# Minibinder edits against Duf724 domain-containing protein 6

The starting design is a helical minibinder of 65 residues, and the calculation finds no reliable way to seat it on its target, Duf724 domain-containing protein 6 from Quercus suber. All structures and binding effects described here are computed, not measured.

Target sequence, possibly one domain of the protein: MASMLRRGDEVEVCSKQVGFVGSYYAATVITNIGNHSYAVRYKNLVTEEDQSQPLTEIVAADEVRPMPPKVSATGFSLYDAVDAYDNDGWWVGAISGKRGSDHYYVFFNTYGVEILYPLSRLRPHL

Starting binder: MSAEEREFEEEFEEIKKFAKGARGLRKIIALALLDRLYDFAKSAGLDEKYLRKVEKLIEKVENSN

In silico complex, binder last:
């Protein structure tokens, strides 16, 4: 049986909202509100009205996962699935090229764009 | 309002919210979403005013920093 998320659990939100498809944003569970939903508080996102206020949101259970373990890679191969850290969150893409010894092109298929990232901003996509 | 026009308006407003103050990857994503919305409006045969709405927002996003 899959574990239920509990108050205080560290999670990532993979929102289905426009523009956020394919992103993972760190958050903490505030509470299970039932009906397959959780209230979460984002770690790195704030409200538009008050940038000192962490953003909170009700998300569906299928939009949230336990925080994955931290894994560093020493390199990637072409077509490897990766997450690139950008705009305070992780964005899923695939390795589409390499520049030098420590930079990789990442193709974001959902949006049809390619961006160069240092290895330090990449993680294996689990 | 037709179903296609309603769908356009809903998507346009969501993209507009996402694009507000966007830079870097988020700006690029917003522009990609707007290109797709433009194509939707064109293929659905929507009034040219909808195409112009998208073009104006594209320009605004491209020129924002």
């Amino acid at each position: 049986m899959a574990s239920m998320l509990r108050r205080g659990d560290e999670v990532e939100v993979c929102s289905k909202q426009v523009g956020f498809v394919g992103s993972y944003y760190a958050a903490t569970v505030i509470t299970n509100i039932g009906n397959h939903s959780y209230a979460v508080r984002y770690k790195n996102l704030v409200t538009e009205e008050d940038q000192s206020q962490p953003l909170t949101e009700i998300v569906a259970a299928d939009e949230v996962r336990p925080m994955p373990p931290k894994v560093s890679a020493t390199g990637f191969s072409l077509y490897d699935a990766v997450d690139a850290y950008d705009n305070d969150g992780w964005w899923v893409g695939a390795i589409s090229g390499k520049r030098g010894s420590d930079h990789y092109y990442v193709f974001f298929n959902t949006y049809g764009v390619e961006i160069l990232y240092p290895l330090s901003r990449l993680r294996p996509h689990l | 309002m037709s179903a296609e026009e309603r769908e356009f308006e809903e998507e346009f407003e969501e993209i507009k919210k996402f694009a507000k103050g966007a830079r870097g990857l988020r700006k690029i994503i917003a522009l990609a979403l707007l290109d797709r919305l433009y194509d939707f409006a064109k293929s659905a045969g929507l009034d040219e005013k909808y195409l112009r709405k998208v073009e104006k927002l594209i320009e605004k996003v491209e020129n924002s920093n």

Each candidate is made from the best design so far and compared with it. Edits always refer to binder residues.

Candidate 1. F18Y, in helix 1, gives a predicted loss. The edit adds a hydroxyl to the ring, but neither version settles on the target, so contacts cannot explain the result.

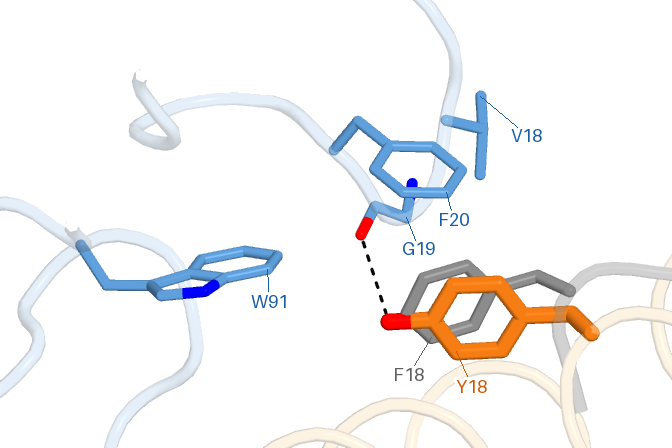
F18Y near target V18, G19, F20 and W91, with the old side chain gray, the new one orange and target residues blue. Dashes in these pictures mark polar contacts in a single prediction; the description keeps to bonds found in a majority of the models.

Candidate 2. L33M, in helix 2, is disfavored by the calculation. A branched hydrophobic side chain becomes a more flexible one, and the binder's placement remains too uncertain to interpret.

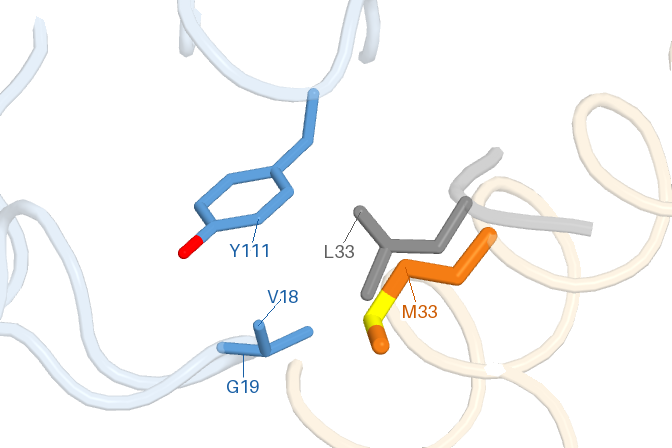
L33M with target V18, G19 and Y111.

Candidate 3. E14V, in helix 1, is expected to reduce affinity. Valine removes a negative charge and suits helices less well than glutamate, but there is no dependable interface to show whether either matters.

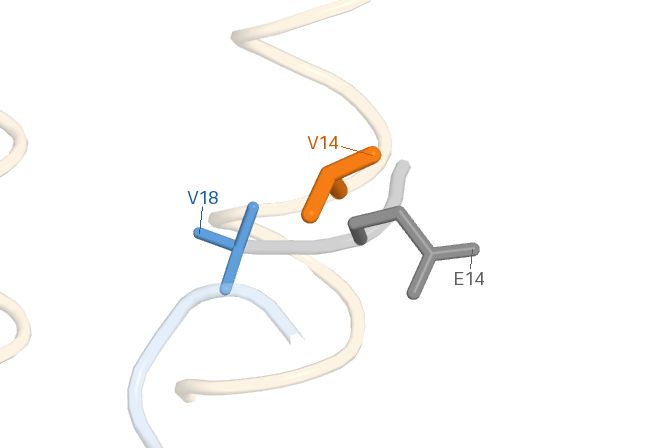
E14V beside target V18.

Candidate 4. R26K, in helix 2, brings a large predicted gain. The binder now takes a defined position, with K26 against target N87. Both side chains are positive, so the difference may lie in lysine's smaller tip fitting where arginine's broad guanidinium does not. R26K is carried forward.

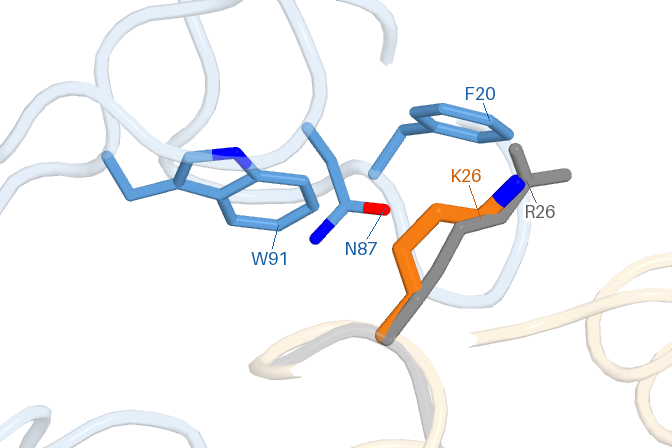
R26K with target F20, N87 and W91.

Candidate 5. L33V is predicted to destabilize the complex severely. Binder L33 rests against target Y111, and with valine the whole binding arrangement becomes uncertain. The shorter side chain may fail to reach the ring, or may weaken helix 2.

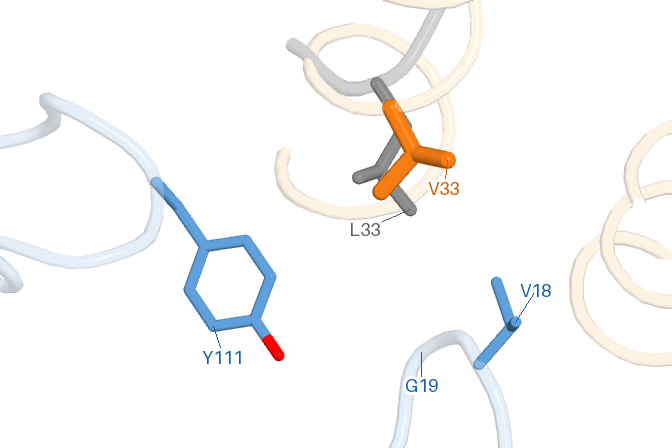
L33V shown against target V18, G19 and Y111.

Candidate 6. F18R/L25N/I28M is expected to be a much weaker binder. Of the original residues, F18 lies against target G19 and F20, L25 against D86, W91, F108 and I115, and I28 against V113 and I115. The variant has no reliable placement. Putting charged and polar groups on this largely hydrophobic surface is a plausible cause, but the edits cannot be separated.

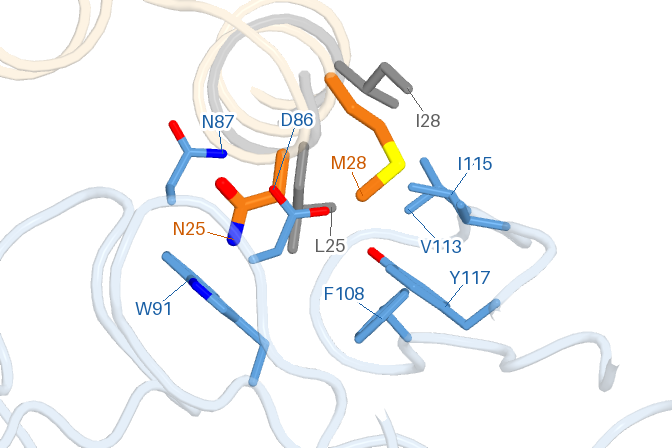
L25N and I28M, laid onto the earlier design's pose, near target D86, W91, F108, V113 and I115.

Candidate 7. L25I, in helix 2, is predicted to stabilize the complex. Isoleucine keeps leucine's contacts with target D86, W91, F108 and I115, and a backbone hydrogen bond to D86 appears. Branching closer to the main chain may position the backbone for that bond while still filling the hydrophobic site. L25I is kept.

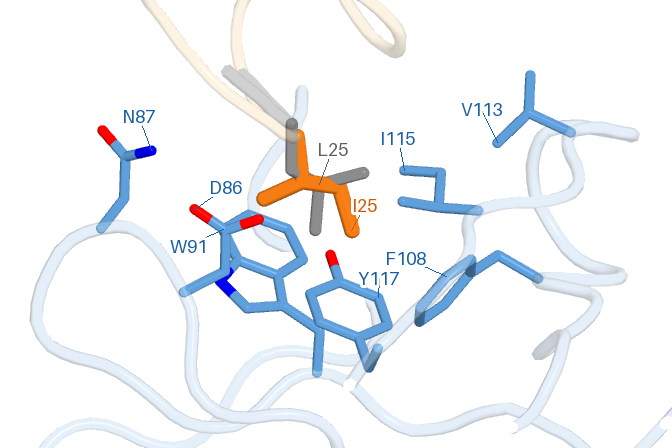
L25I among target D86, W91, F108 and I115.

Candidate 8. E14K leaves predicted affinity about the same. Either side chain leans on target V18, probably through its hydrocarbon stem, which would explain why reversing the charge matters little. The edit is not kept.

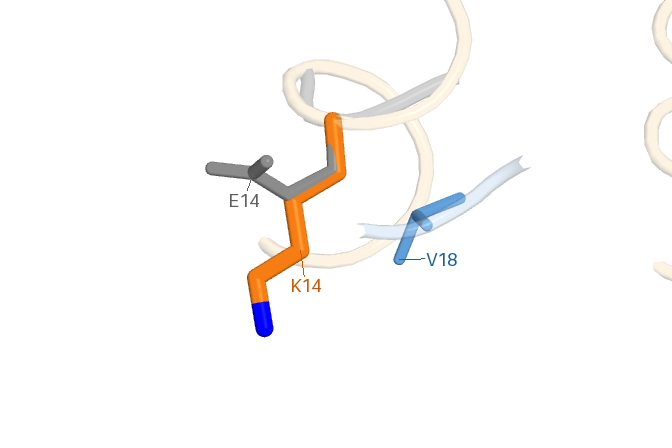
E14K next to target V18.

Candidate 9. E11M/G21N/I28E is favored by the calculation. In helix 1, E11 only grazes target V18, whereas the hydrophobic M11 settles against it. Binder loop position 21 makes no lasting target contact with either residue. In helix 2, E28 keeps isoleucine's contacts with target V113 and I115. Better packing at position 11 is a possible explanation, though no edit is tested alone. All three are carried forward.

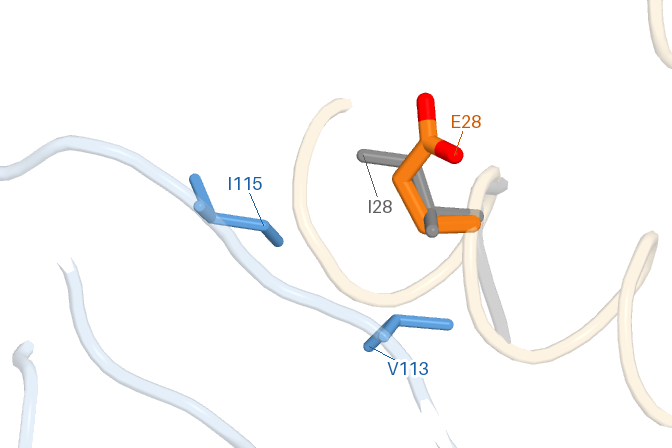
I28E with target V113 and I115.

Candidate 10. K26Q is expected to be a weaker binder. Glutamine retains lysine's contacts with target N87 and W91 and adds a hydrogen bond to target Y25, but binder F18 loses its contact with W91. The new bond apparently does not make up for that lost packing or the missing positive charge.

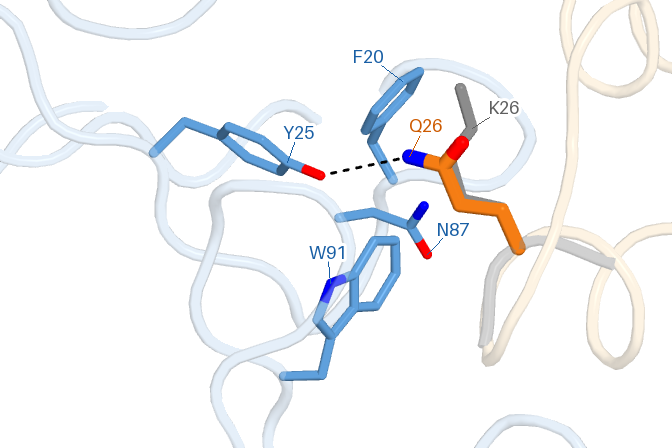
K26Q with target F20, Y25, N87 and W91.

Candidate 11. I25L/K26F/E28L produces a large predicted loss. L25 keeps the same packing partners but lacks the backbone hydrogen bond to target D86. F26 adds target F20 to N87 and W91, and L28 still meets V113 and I115. Elsewhere, binder A32 gains target Y111, while F18 loses W91 and R23 loses its backbone hydrogen bond to N87. The added hydrophobic contact seems a poor trade for these losses. Reverting position 25 probably contributes, given candidate 7, but each edit's share is unknown.

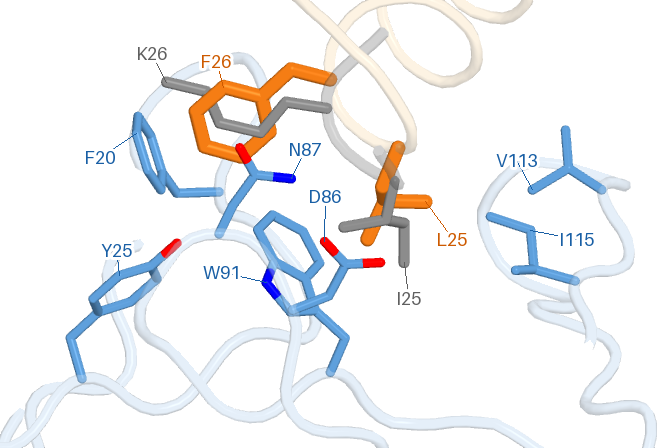
I25L and K26F near target F20, D86, N87, W91 and I115.

Candidate 12. E13R/F18L/I29F is strongly disfavored by the calculation. Position 13, in helix 1, has no persistent target contact before or after. L18 keeps target G19 but gives up F20 and W91. In helix 2, F29 adds target F108 and V113 to isoleucine's W91 and Y111. Binder R23 gains a salt bridge with target D88 but loses its backbone bond to N87, while M11 leaves V18 and E28 leaves V113. A smaller residue at 18 and a bulkier one at 29 may together shift the binder, though neither is isolated here.

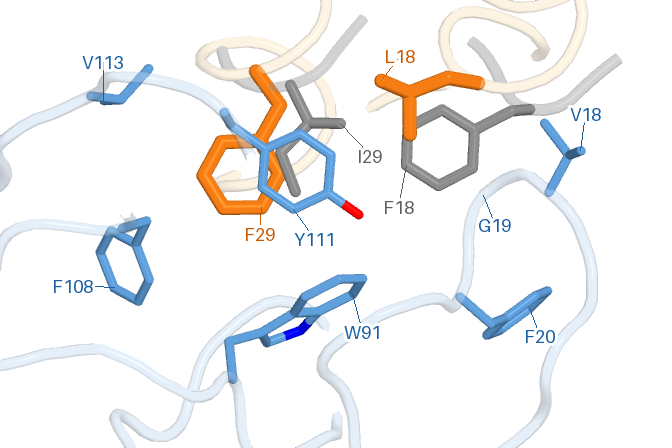
I29F and F18L with target G19, F20, W91, F108, Y111 and V113.

Candidate 13. K26D is expected to reduce affinity sharply. Lysine lies against target N87 and W91, while the aspartate variant has no settled position. A short, negative side chain probably cannot reproduce that packing and may be repelled by nearby target D86 and D88.

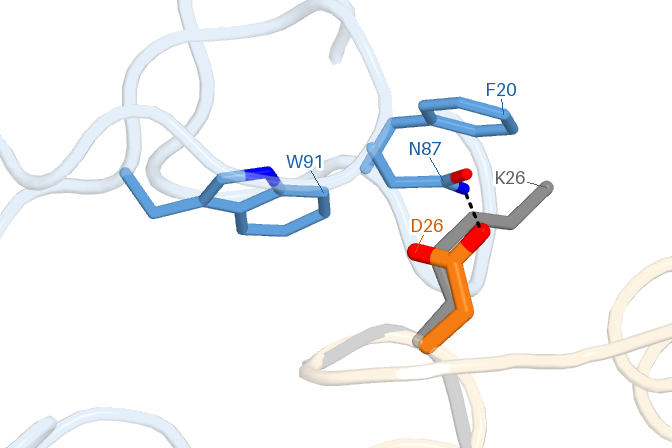
K26D near target F20, N87 and W91.

Candidate 14. R23G, in the loop between the binder's helices, is essentially neutral in the calculation. Glycine keeps the hydrogen bond to target N87, which is made by the backbone and so needs no side chain. The best design so far retains R23.

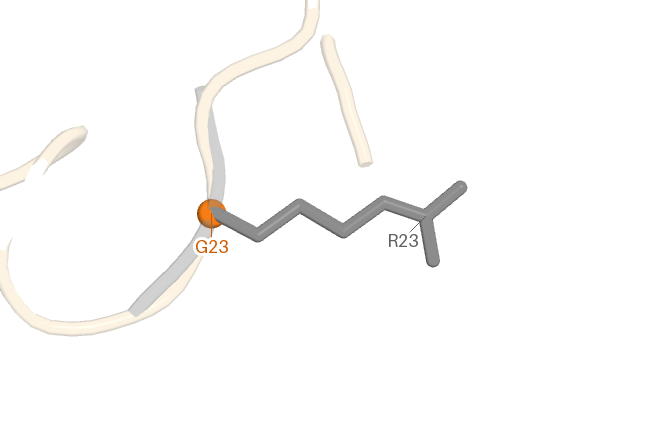
R23G, with no target residue close enough to be drawn.

Candidate 15. For F18M, the predicted loss is large. Phenylalanine contacts target G19, F20 and W91, whereas methionine keeps only G19, as leucine does in candidate 12. This suggests that hydrophobicity alone is not enough and that the flat ring is what reaches both aromatic neighbors.

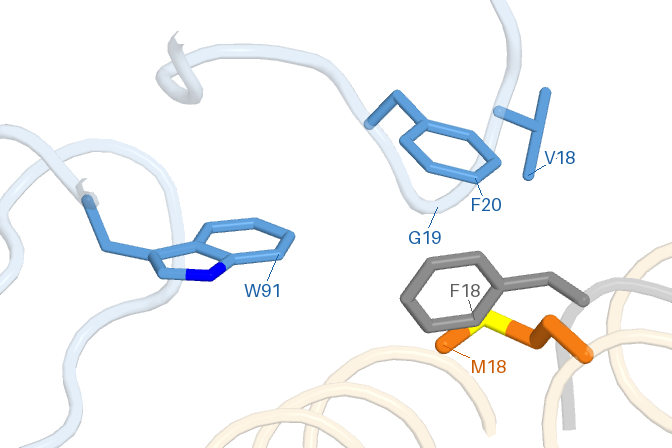
F18M with target V18, G19, F20 and W91.

Candidate 16. I25Y is predicted to destabilize the complex greatly. Isoleucine sits among target D86, W91, F108 and I115 with its backbone bonded to D86, but with tyrosine the binder cannot be placed reliably. The large, polar-tipped ring is probably too much for a site that accepts leucine and isoleucine.

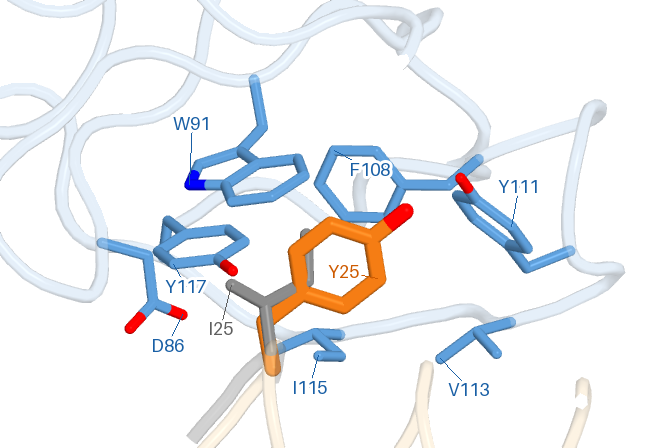
I25Y among target D86, W91, F108, Y111, V113, I115 and Y117.

The best design overall is candidate 9, carrying E11M/G21N/L25I/R26K/I28E. It is expected to be a much stronger binder than the starting design, and its interface is modelled with confidence.

Final binder: MSAEEREFEEMFEEIKKFAKNARGIKKEIALALLDRLYDFAKSAGLDEKYLRKVEKLIEKVENSN

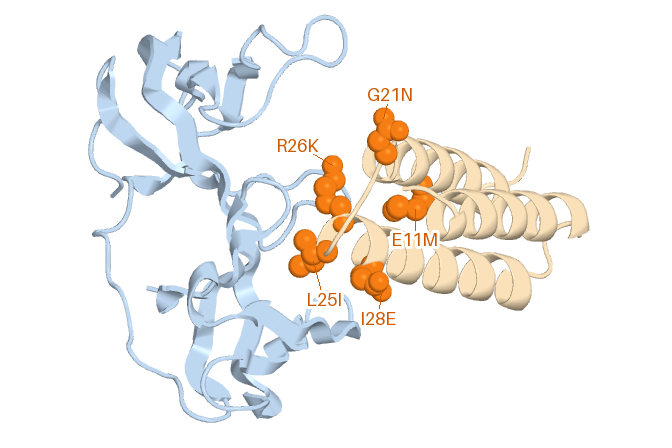
The whole final complex, with the target pale blue, the binder pale orange and side chains that differ from the start as orange spheres.

The predictions favor a binder that covers the target's hydrophobic strand residues W91, F108, V113 and I115 and the loops beside them. Helix 2 supplies much of the interface. Position 25 does best with isoleucine, compact and hydrophobic, with its backbone bonded to target D86. Position 26 does best with lysine against target N87 and W91; length, a small tip and positive charge may all count, since arginine, glutamine and aspartate fare worse. Binder I29 covers target W91 and Y111, L33 also meets Y111, and E28 lies along V113 and I115.

In helix 1, the predictions favor phenylalanine at 18, against target G19, F20 and W91. Binder M11 and E14 contact target V18, and position 14 accepts either charge. The binder's loop contributes a backbone bond from position 23 to target N87, which survives removal of the side chain. The final model also has a salt bridge from binder K20 to target E48, and binder R36 rests on target Y111 while hydrogen bonding to the backbone of T110 and Y111; neither binder position is varied here.

The calculations argue against removing the ring at 18, placing tyrosine at 25 or aspartate at 26, and shortening 33 to valine. They also caution against prizing a new contact when it comes at the cost of F18's packing against target W91 or the backbone bonds to target D86 and N87.